# Reshaping a nanobody against nucleoside 2-deoxyribosyltransferase

The target is nucleoside 2-deoxyribosyltransferase from Candidatus Saccharibacteria.

Target sequence: MKILVSASMRHADKFAALQELLEAAGYQATMPQTEERLTKRQYIDEHMSRLQDSNALLLANFDDERGDGYIGASCFFEAGWAFALGKPVYALRPIDAKSPFAEDLMAIDCTVINGDMSKIKGGIDE

Starting nanobody, numbered sequentially along the chain: DVQLQASGGGSVQAGGSLRLSCVASQNLSIFTILGWYRQVPGSQRERVALIIEEFVYYAGSVEGRFTISRDNAKNSIYLQMNNLKPEDSAVYYCRAKGKREYWGQGTQVTVSS

Predicted starting complex, target first:
């Protein structure tokens, strides 16, 4: 099962650890790119291509100075794409109910795993 | 350079408990991954339990029986092992990874029927 991780690059120092956690749980994880001379549009196109090749999207919403379990506009945009492609959306940490995106994420059945990677495999009735 | 000293292994009957300890020579805050692994001769080293940030991972075979924890004041990582089974017999290694990866020298756990 291939998982694309959507996260702010400010958390890039956590990507290797998160990848190891996902691989330990038996997933193939694709992390956000840490570099590039890509335009914003080229980055979006590449990320969407990776999403199409994946089975699910994981929002790696680590706590930071913007808030606990913060989800930015770019990650929310990518969650919308995953929903449109019929791919399940997961969130690493609880989503603050006051987030401007919380209602929409709940409506598309975004599953909060709170660090329990086994919930990704169990997201289908089992 | 970081040193990890593992201890607490031993022999115990099935159903028993052991507590493993791993003392680091550096503050644990410099590491992004802390964990315990185990290895049986002739097999690959397998993950037992990890601490990554605030998240904890357990292998399915030990979930509910083992508890990983840390004590930052003592630079120590622990593995509480309850309801031990013969298949838990292995050499247990602690791991700490930040920019570099460090391993303890291992501690033998032997569980008899």
């Amino acid at each position: 099962m291939k998982i694309l991780v959507s996260a702010s690059m400010r958390h890039a120092d956590k990507f290797a650890a998160l990848q190891e956690l996902l691989e330990a749980a038996g997933y193939q994880a694709t992390m956000p790119q840490t570099e590039e001379r890509l335009t914003k549009r080229q980055y979006i196109d590449e990320h969407m291509s990776r999403l199409q090749d994946s089975n699910a999207l994981l929002l790696a919403n680590f706590d930071d100075e913007r808030g606990d379990g913060y989800i930015g506009a770019s990650c929310f945009f990518e969650a919308g794409w995953a929903f449109a492609l019929g791919k399940p959306v997961y969130a690493l940490r609880p989503i603050d109910a006051k987030s401007p995106f919380a209602e929409d994420l709940m409506a598309i059945d975004c599953t909060v795993i709170n660090g329990d990677m086994s919930k990704i495999k169990g997201g289908i009735d089992e | 350079d970081v040193q990890l000293q593992a201890s607490g292994g031993g022999s115990v009957q099935a159903g028993g408990s052991l507590r493993l300890s791993c003392v680091a020579s550096q503050n644990l805050s410099i590491f992004t991954i802390l964990g315990w692994y185990r290895q049986v001769p002739g097999s690959q080293r397998e993950r037992v339990a990890l601490i990554i940030e605030e998240f904890v991972y357990y292998a399915g075979s030990v979930e509910g029986r083992f508890t990983i924890s840390r004590d930052n004041a003592k630079n120590s990582i622990y593995l509480q092992m309850n309801n031990l089974k013969p298949e838990d017999s292995a050499v247990y290694y602690c791991r700490a990874k930040g920019k570099r990866e460090y391993w303890g020298q291992g501690t033998q756990v032997t569980v008899s029927s």

Every structure and binding outcome here is computed, and none is measured.

## T32N+E53R

What happens with T32N+E53R, which puts an amide in the nanobody's CDR1 loop and reverses a charge in CDR2? Predicted affinity falls. Neither the starting design nor this mutant is placed reliably on the target, so contacts cannot explain why. The starting design remains the current lead.

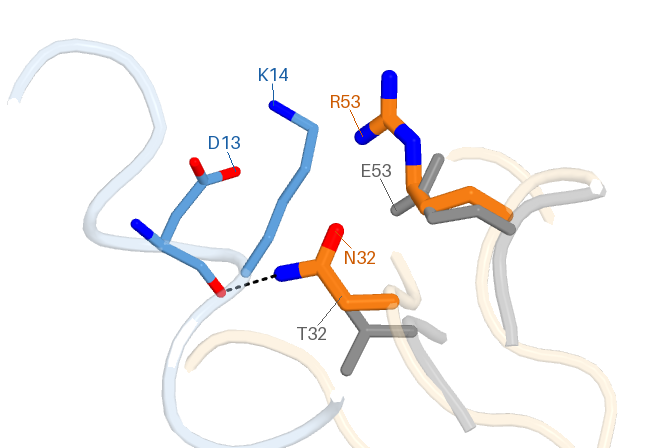
T32N+E53R near target D13 and K14, with old side chains gray, new ones orange and target residues blue. Throughout, dashed lines are the polar contacts of just the one model drawn; the text follows the consensus of the predictions, so the two can differ.

## E53G+R95M

What if E53G+R95M removes a charge from both CDR2 and CDR3? The calculation disfavors it. Glycine generally loosens a loop, but with no dependable binding mode, neither substitution can be blamed.

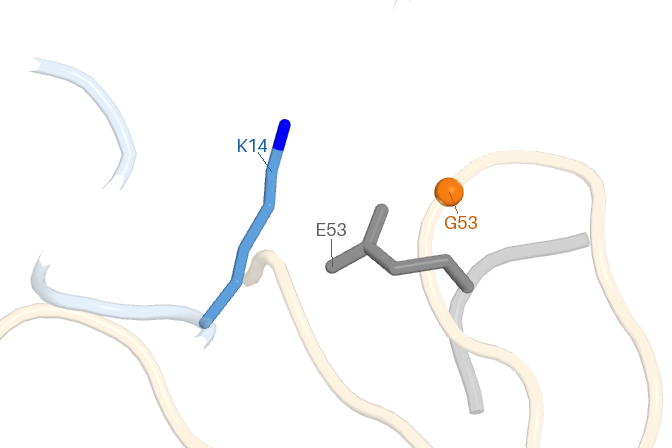
E53G near target K14.

## E53D+F55Y

How does a gentler CDR2 pair, E53D+F55Y, fare? Predicted affinity drops. The acid only shortens and the ring only gains a hydroxyl, and the placement stays too uncertain to reveal a cause.

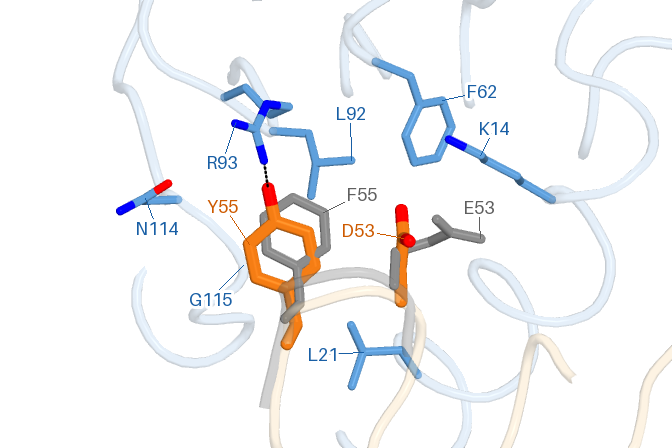
E53D+F55Y with target residues including K14, F62 and R93.

## I33M+Y57I

Does I33M+Y57I help, with a flexible side chain in CDR1 and a branched one replacing a CDR2 ring? No, it is disfavored by the calculation. There is still no trustworthy interface to interpret, and the starting design stays.

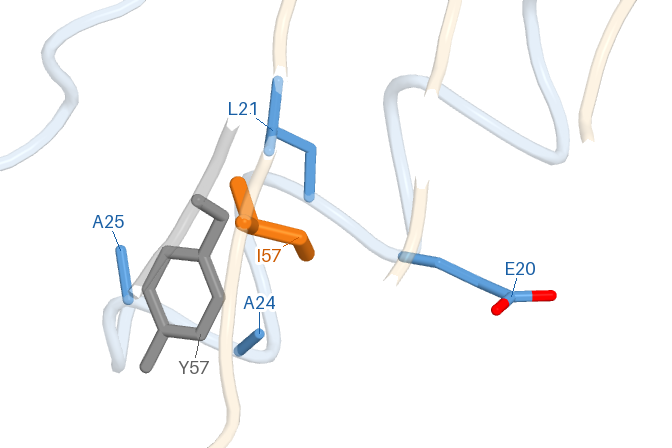
Y57I near target E20, L21, A24 and A25.

## I52V

What comes of trimming one carbon from CDR2 with I52V? Predicted affinity rises, and this mutant becomes the current lead. The nanobody now takes a definite position, with V52 against A17 in a target helix. Valine may fit here more easily than isoleucine, though there are no reliable earlier contacts to compare.

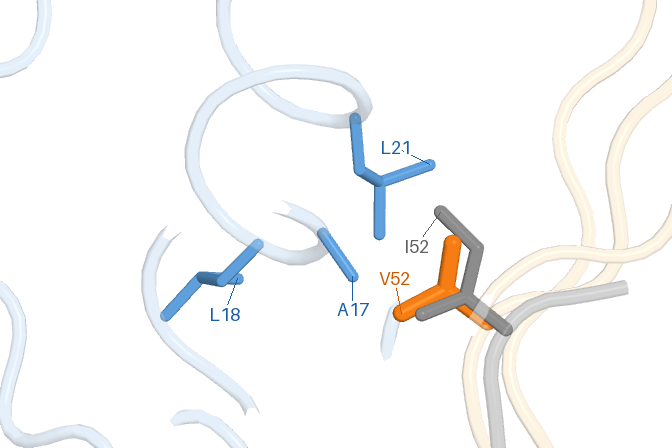
I52V beside target A17, L18 and L21.

## V52M+Y57D

And if V52M+Y57D lengthens that same side chain while turning a CDR2 tyrosine into an acid? The calculation favors the pair, and both are carried forward.

Where V52 reaches only target A17, M52 also lies against K14, L18, L21 and F62. Since methionine is long and unbranched, isoleucine's drawback may be shape rather than size. Binder D57 keeps tyrosine's contact with target A24, but gives up L21 and a hydrogen bond to the A24 backbone. Meanwhile, binder E53 goes from simply resting against target K14 to forming salt bridges with K14 and R93. Fuller packing and paired charges plausibly outweigh the losses, but neither substitution is tested alone.

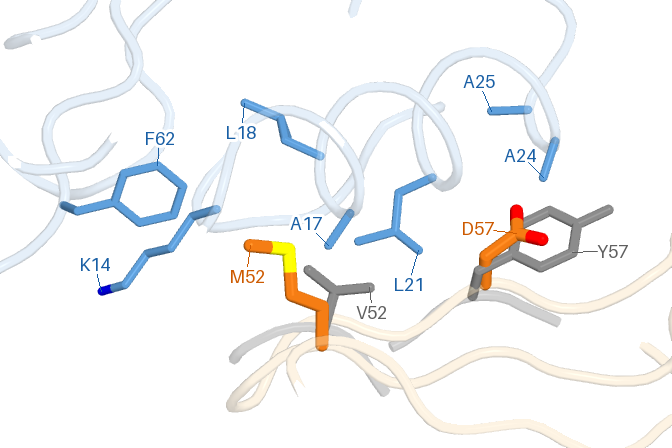
V52M+Y57D with target K14, A17, L18, L21, A24, A25 and F62.

## R95Y

Can a ring stand in for the CDR3 arginine, as in R95Y? Predicted affinity falls sharply. In the current lead, R95 forms a salt bridge with target E20. Neutral tyrosine cannot do that, and the mutant loses its defined placement. As this substitution comes alone, it suggests that the charge pair helps anchor the nanobody.

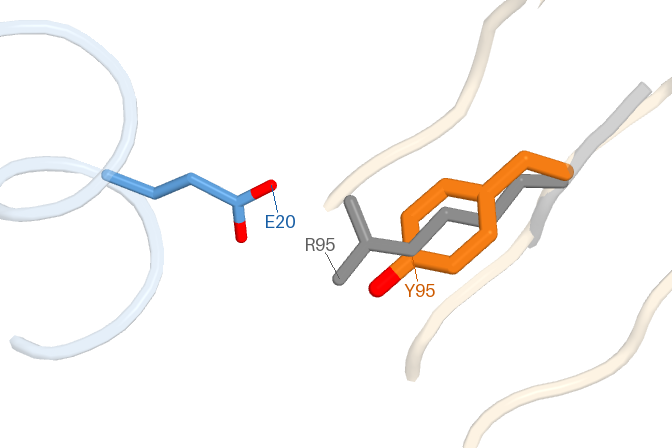
R95Y, laid onto the current lead's pose, beside target E20.

## I30S+V56T

What about I30S+V56T, which brings hydroxyls into CDR1 and CDR2? It is strongly disfavored by the calculation. In the current lead, I30 makes no lasting target contact and V56 only grazes target L21 and G115, yet the mutant has no reliable binding mode. Such slight contacts do not explain the loss.

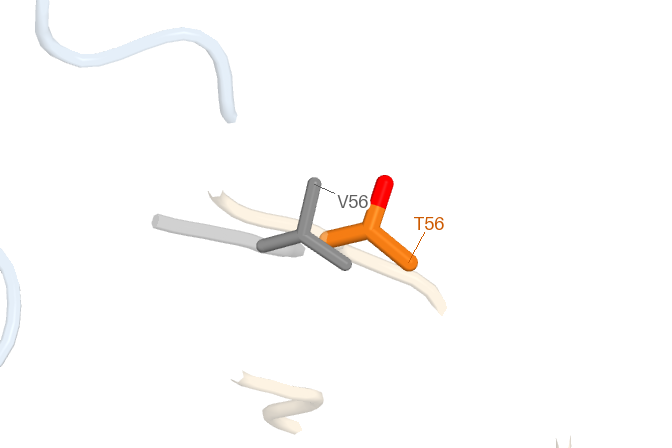
V56T, with no target residue close enough to draw.

## I33Y+L50F

How does the target receive aromatic rings in CDR1 and CDR2, from I33Y+L50F? Predicted affinity drops steeply. Binder I33 sits against target A17 and E20, and binder L50 against E20 and L21. With the rings in their place, the complex becomes uncertain. One or both may fit poorly against this helix.

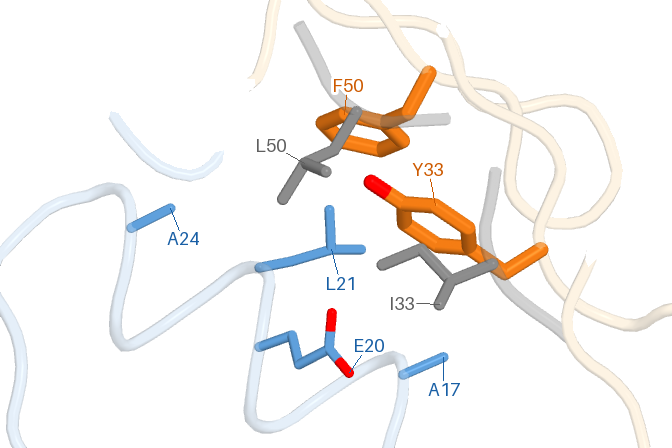
I33Y+L50F beside target A17, E20, L21 and A24.

## L50F+F55Y

What does L50F+F55Y do, with both substitutions in CDR2? The calculation heavily disfavors it. In the current lead, F55 nestles against target loop residues L92, R93, N114 and G115, while L50 meets the helix. The mutant cannot be positioned with confidence. L50F has now appeared in two large losses, but either partner could also be responsible.

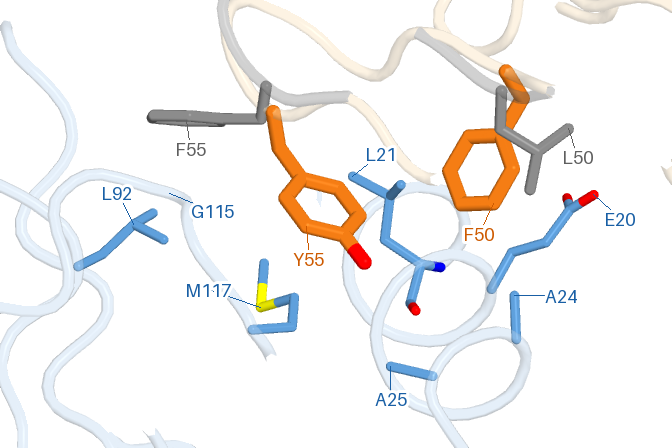
L50F+F55Y, laid onto the current lead's pose, with target residues including E20, L21, L92 and G115.

## T32V+I33T

Suppose T32V+I33T makes one CDR1 position nonpolar and its neighbor polar: what follows? A large fall in predicted affinity. Binder T32 only brushes target D13 and A17, whereas I33 presses on A17 and E20. The mutant finds no clear placement, perhaps because threonine cannot reproduce isoleucine's fit, although T32V may contribute.

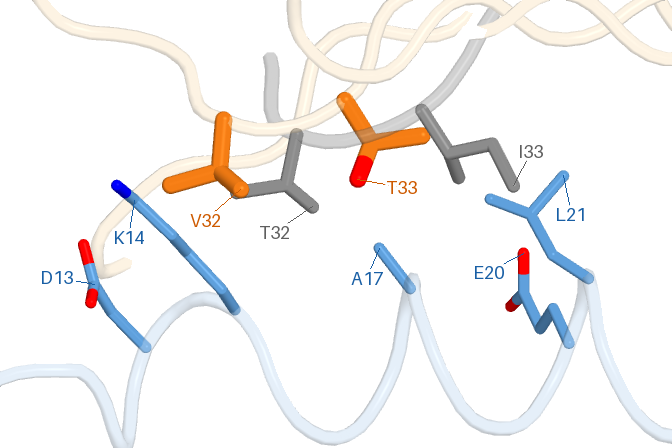
T32V+I33T near target D13, K14, A17, E20 and L21.

## F55T+V56L

What is the effect of F55T+V56L, which shrinks one CDR2 side chain and enlarges the next? Predicted affinity ends up far below the current lead's. No dependable complex emerges. Threonine probably cannot cover the target loops around L92 and G115 as phenylalanine does, but its effect is not separated from that of V56L.

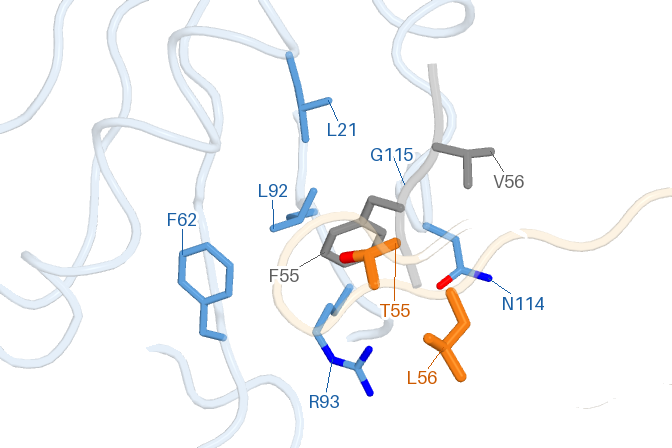
F55T+V56L with target L21, F62, L92, R93, N114 and G115.

## F55L+R95P

Where does F55L+R95P land, with leucine in CDR2 and proline in CDR3? It is strongly disfavored by the calculation. The nanobody gives up both its ring against the target loops and its charge opposite target E20, and its position becomes unreliable. Given R95Y, losing arginine could suffice, so this says little about leucine.

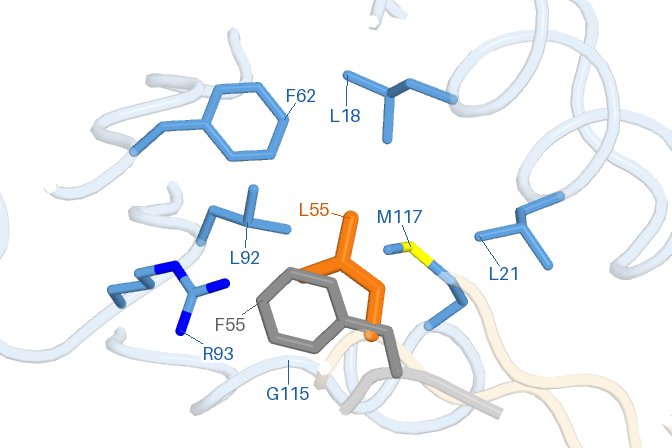
F55L among target residues including F62, L92 and R93.

## L34F+R100G

What does L34F+R100G bring, adding a ring in CDR1 and removing a long, charged side chain from CDR3? Predicted affinity rises greatly, and the mutant becomes the current lead.

Neither position makes steady contact with the target, before or after. The only gain is that binder D57 now also meets target A25, which hardly explains so large an effect. The substitutions may act indirectly, through the shape of the loops, and neither can be credited alone.

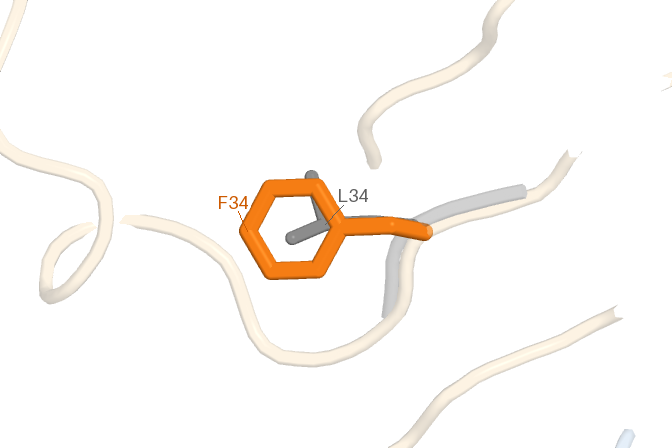
L34F, with no target residue near enough to show.

## I33N+F55W

How does the current lead respond to I33N+F55W, an amide in CDR1 and a larger ring in CDR2? Its predicted affinity falls a long way. Binder N33 keeps target A17 and trades packing against E20 for a hydrogen bond. Binder W55 loses target N114, but adds L21, F62, M117 and a hydrogen bond to the L92 backbone. More contacts need not mean a better fit: burying polar groups costs them their water, and a bigger ring may strain its surroundings.

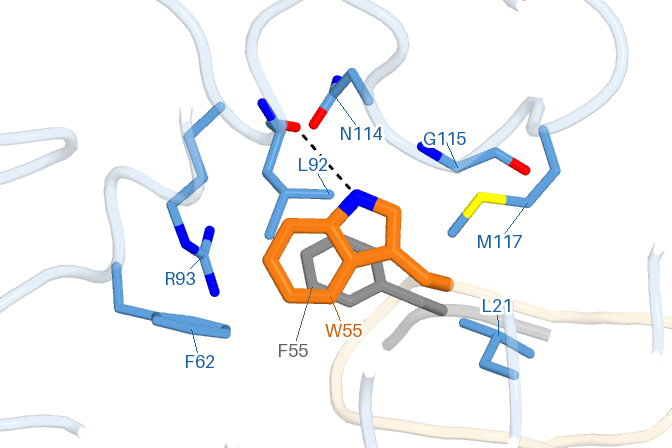
F55W with target L21, F62, L92, R93, N114, G115 and M117.

## I33V+F55Y

And I33V+F55Y, which removes one carbon and adds one hydroxyl at those same positions? The calculation disfavors it by a wide margin. Binder V33 retains target A17 but no longer reaches E20. Binder Y55 keeps target L92 and G115, gains F62, loses N114 and hydrogen-bonds to R93. Elsewhere, binder L50 picks up target E20, while binder E53 loses target F62. Even small changes appear to disturb a close fit, though either substitution could be the cause.

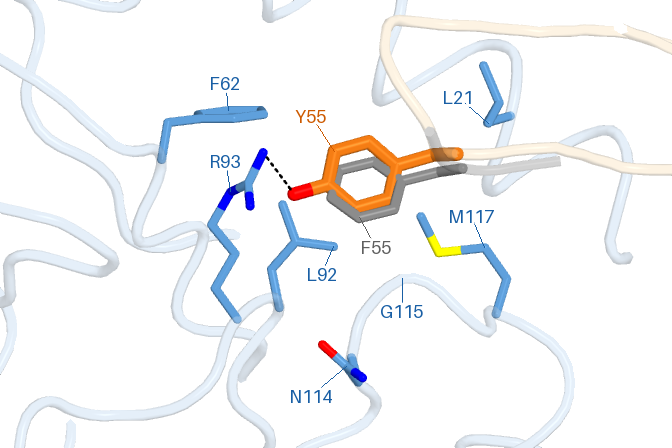
F55Y with target L21, F62, L92, R93, N114, G115 and M117.

## What the target asks of a binder

The best design overall is L34F+I52M+Y57D+R100G. Its interface is confidently modelled, and its predicted affinity is far above that of the start.

Final sequence: DVQLQASGGGSVQAGGSLRLSCVASQNLSIFTIFGWYRQVPGSQRERVALIMEEFVDYAGSVEGRFTISRDNAKNSIYLQMNNLKPEDSAVYYCRAKGKGEYWGQGTQVTVSS

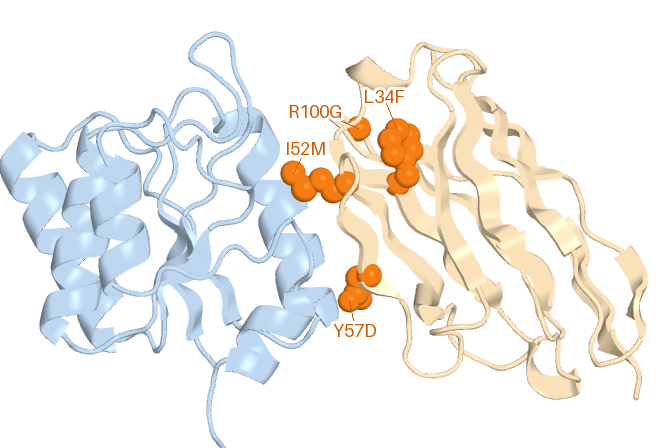
The whole final complex, with the target pale blue, the binder pale orange and side chains that differ from the start as orange spheres.

The predictions favor aliphatic side chains along the target helix. Binder M52 reaches target K14, A17, L18 and nearby F62, binder I33 covers A17 and E20, and binder L50 covers L21. Further along, binder D57 meets target A24 and A25, with framework R47 also against A24. On the target loops, binder F55 sets a plain phenyl ring against L92, R93, N114 and G115.

Around this packing, they favor complementary charges: binder E53 with target K14 and R93, binder E54 with target R93, and binder R95 with target E20. Outside the contact surface, they favor binder F34 and G100 together.

The clearest thing to avoid is losing the binder's R95. The predictions also disfavor every mutant that alters binder I33, L50, F55 or V56, although those substitutions always come in pairs. The safer course is to preserve those nonpolar shapes, even where a replacement offers an extra hydrogen bond.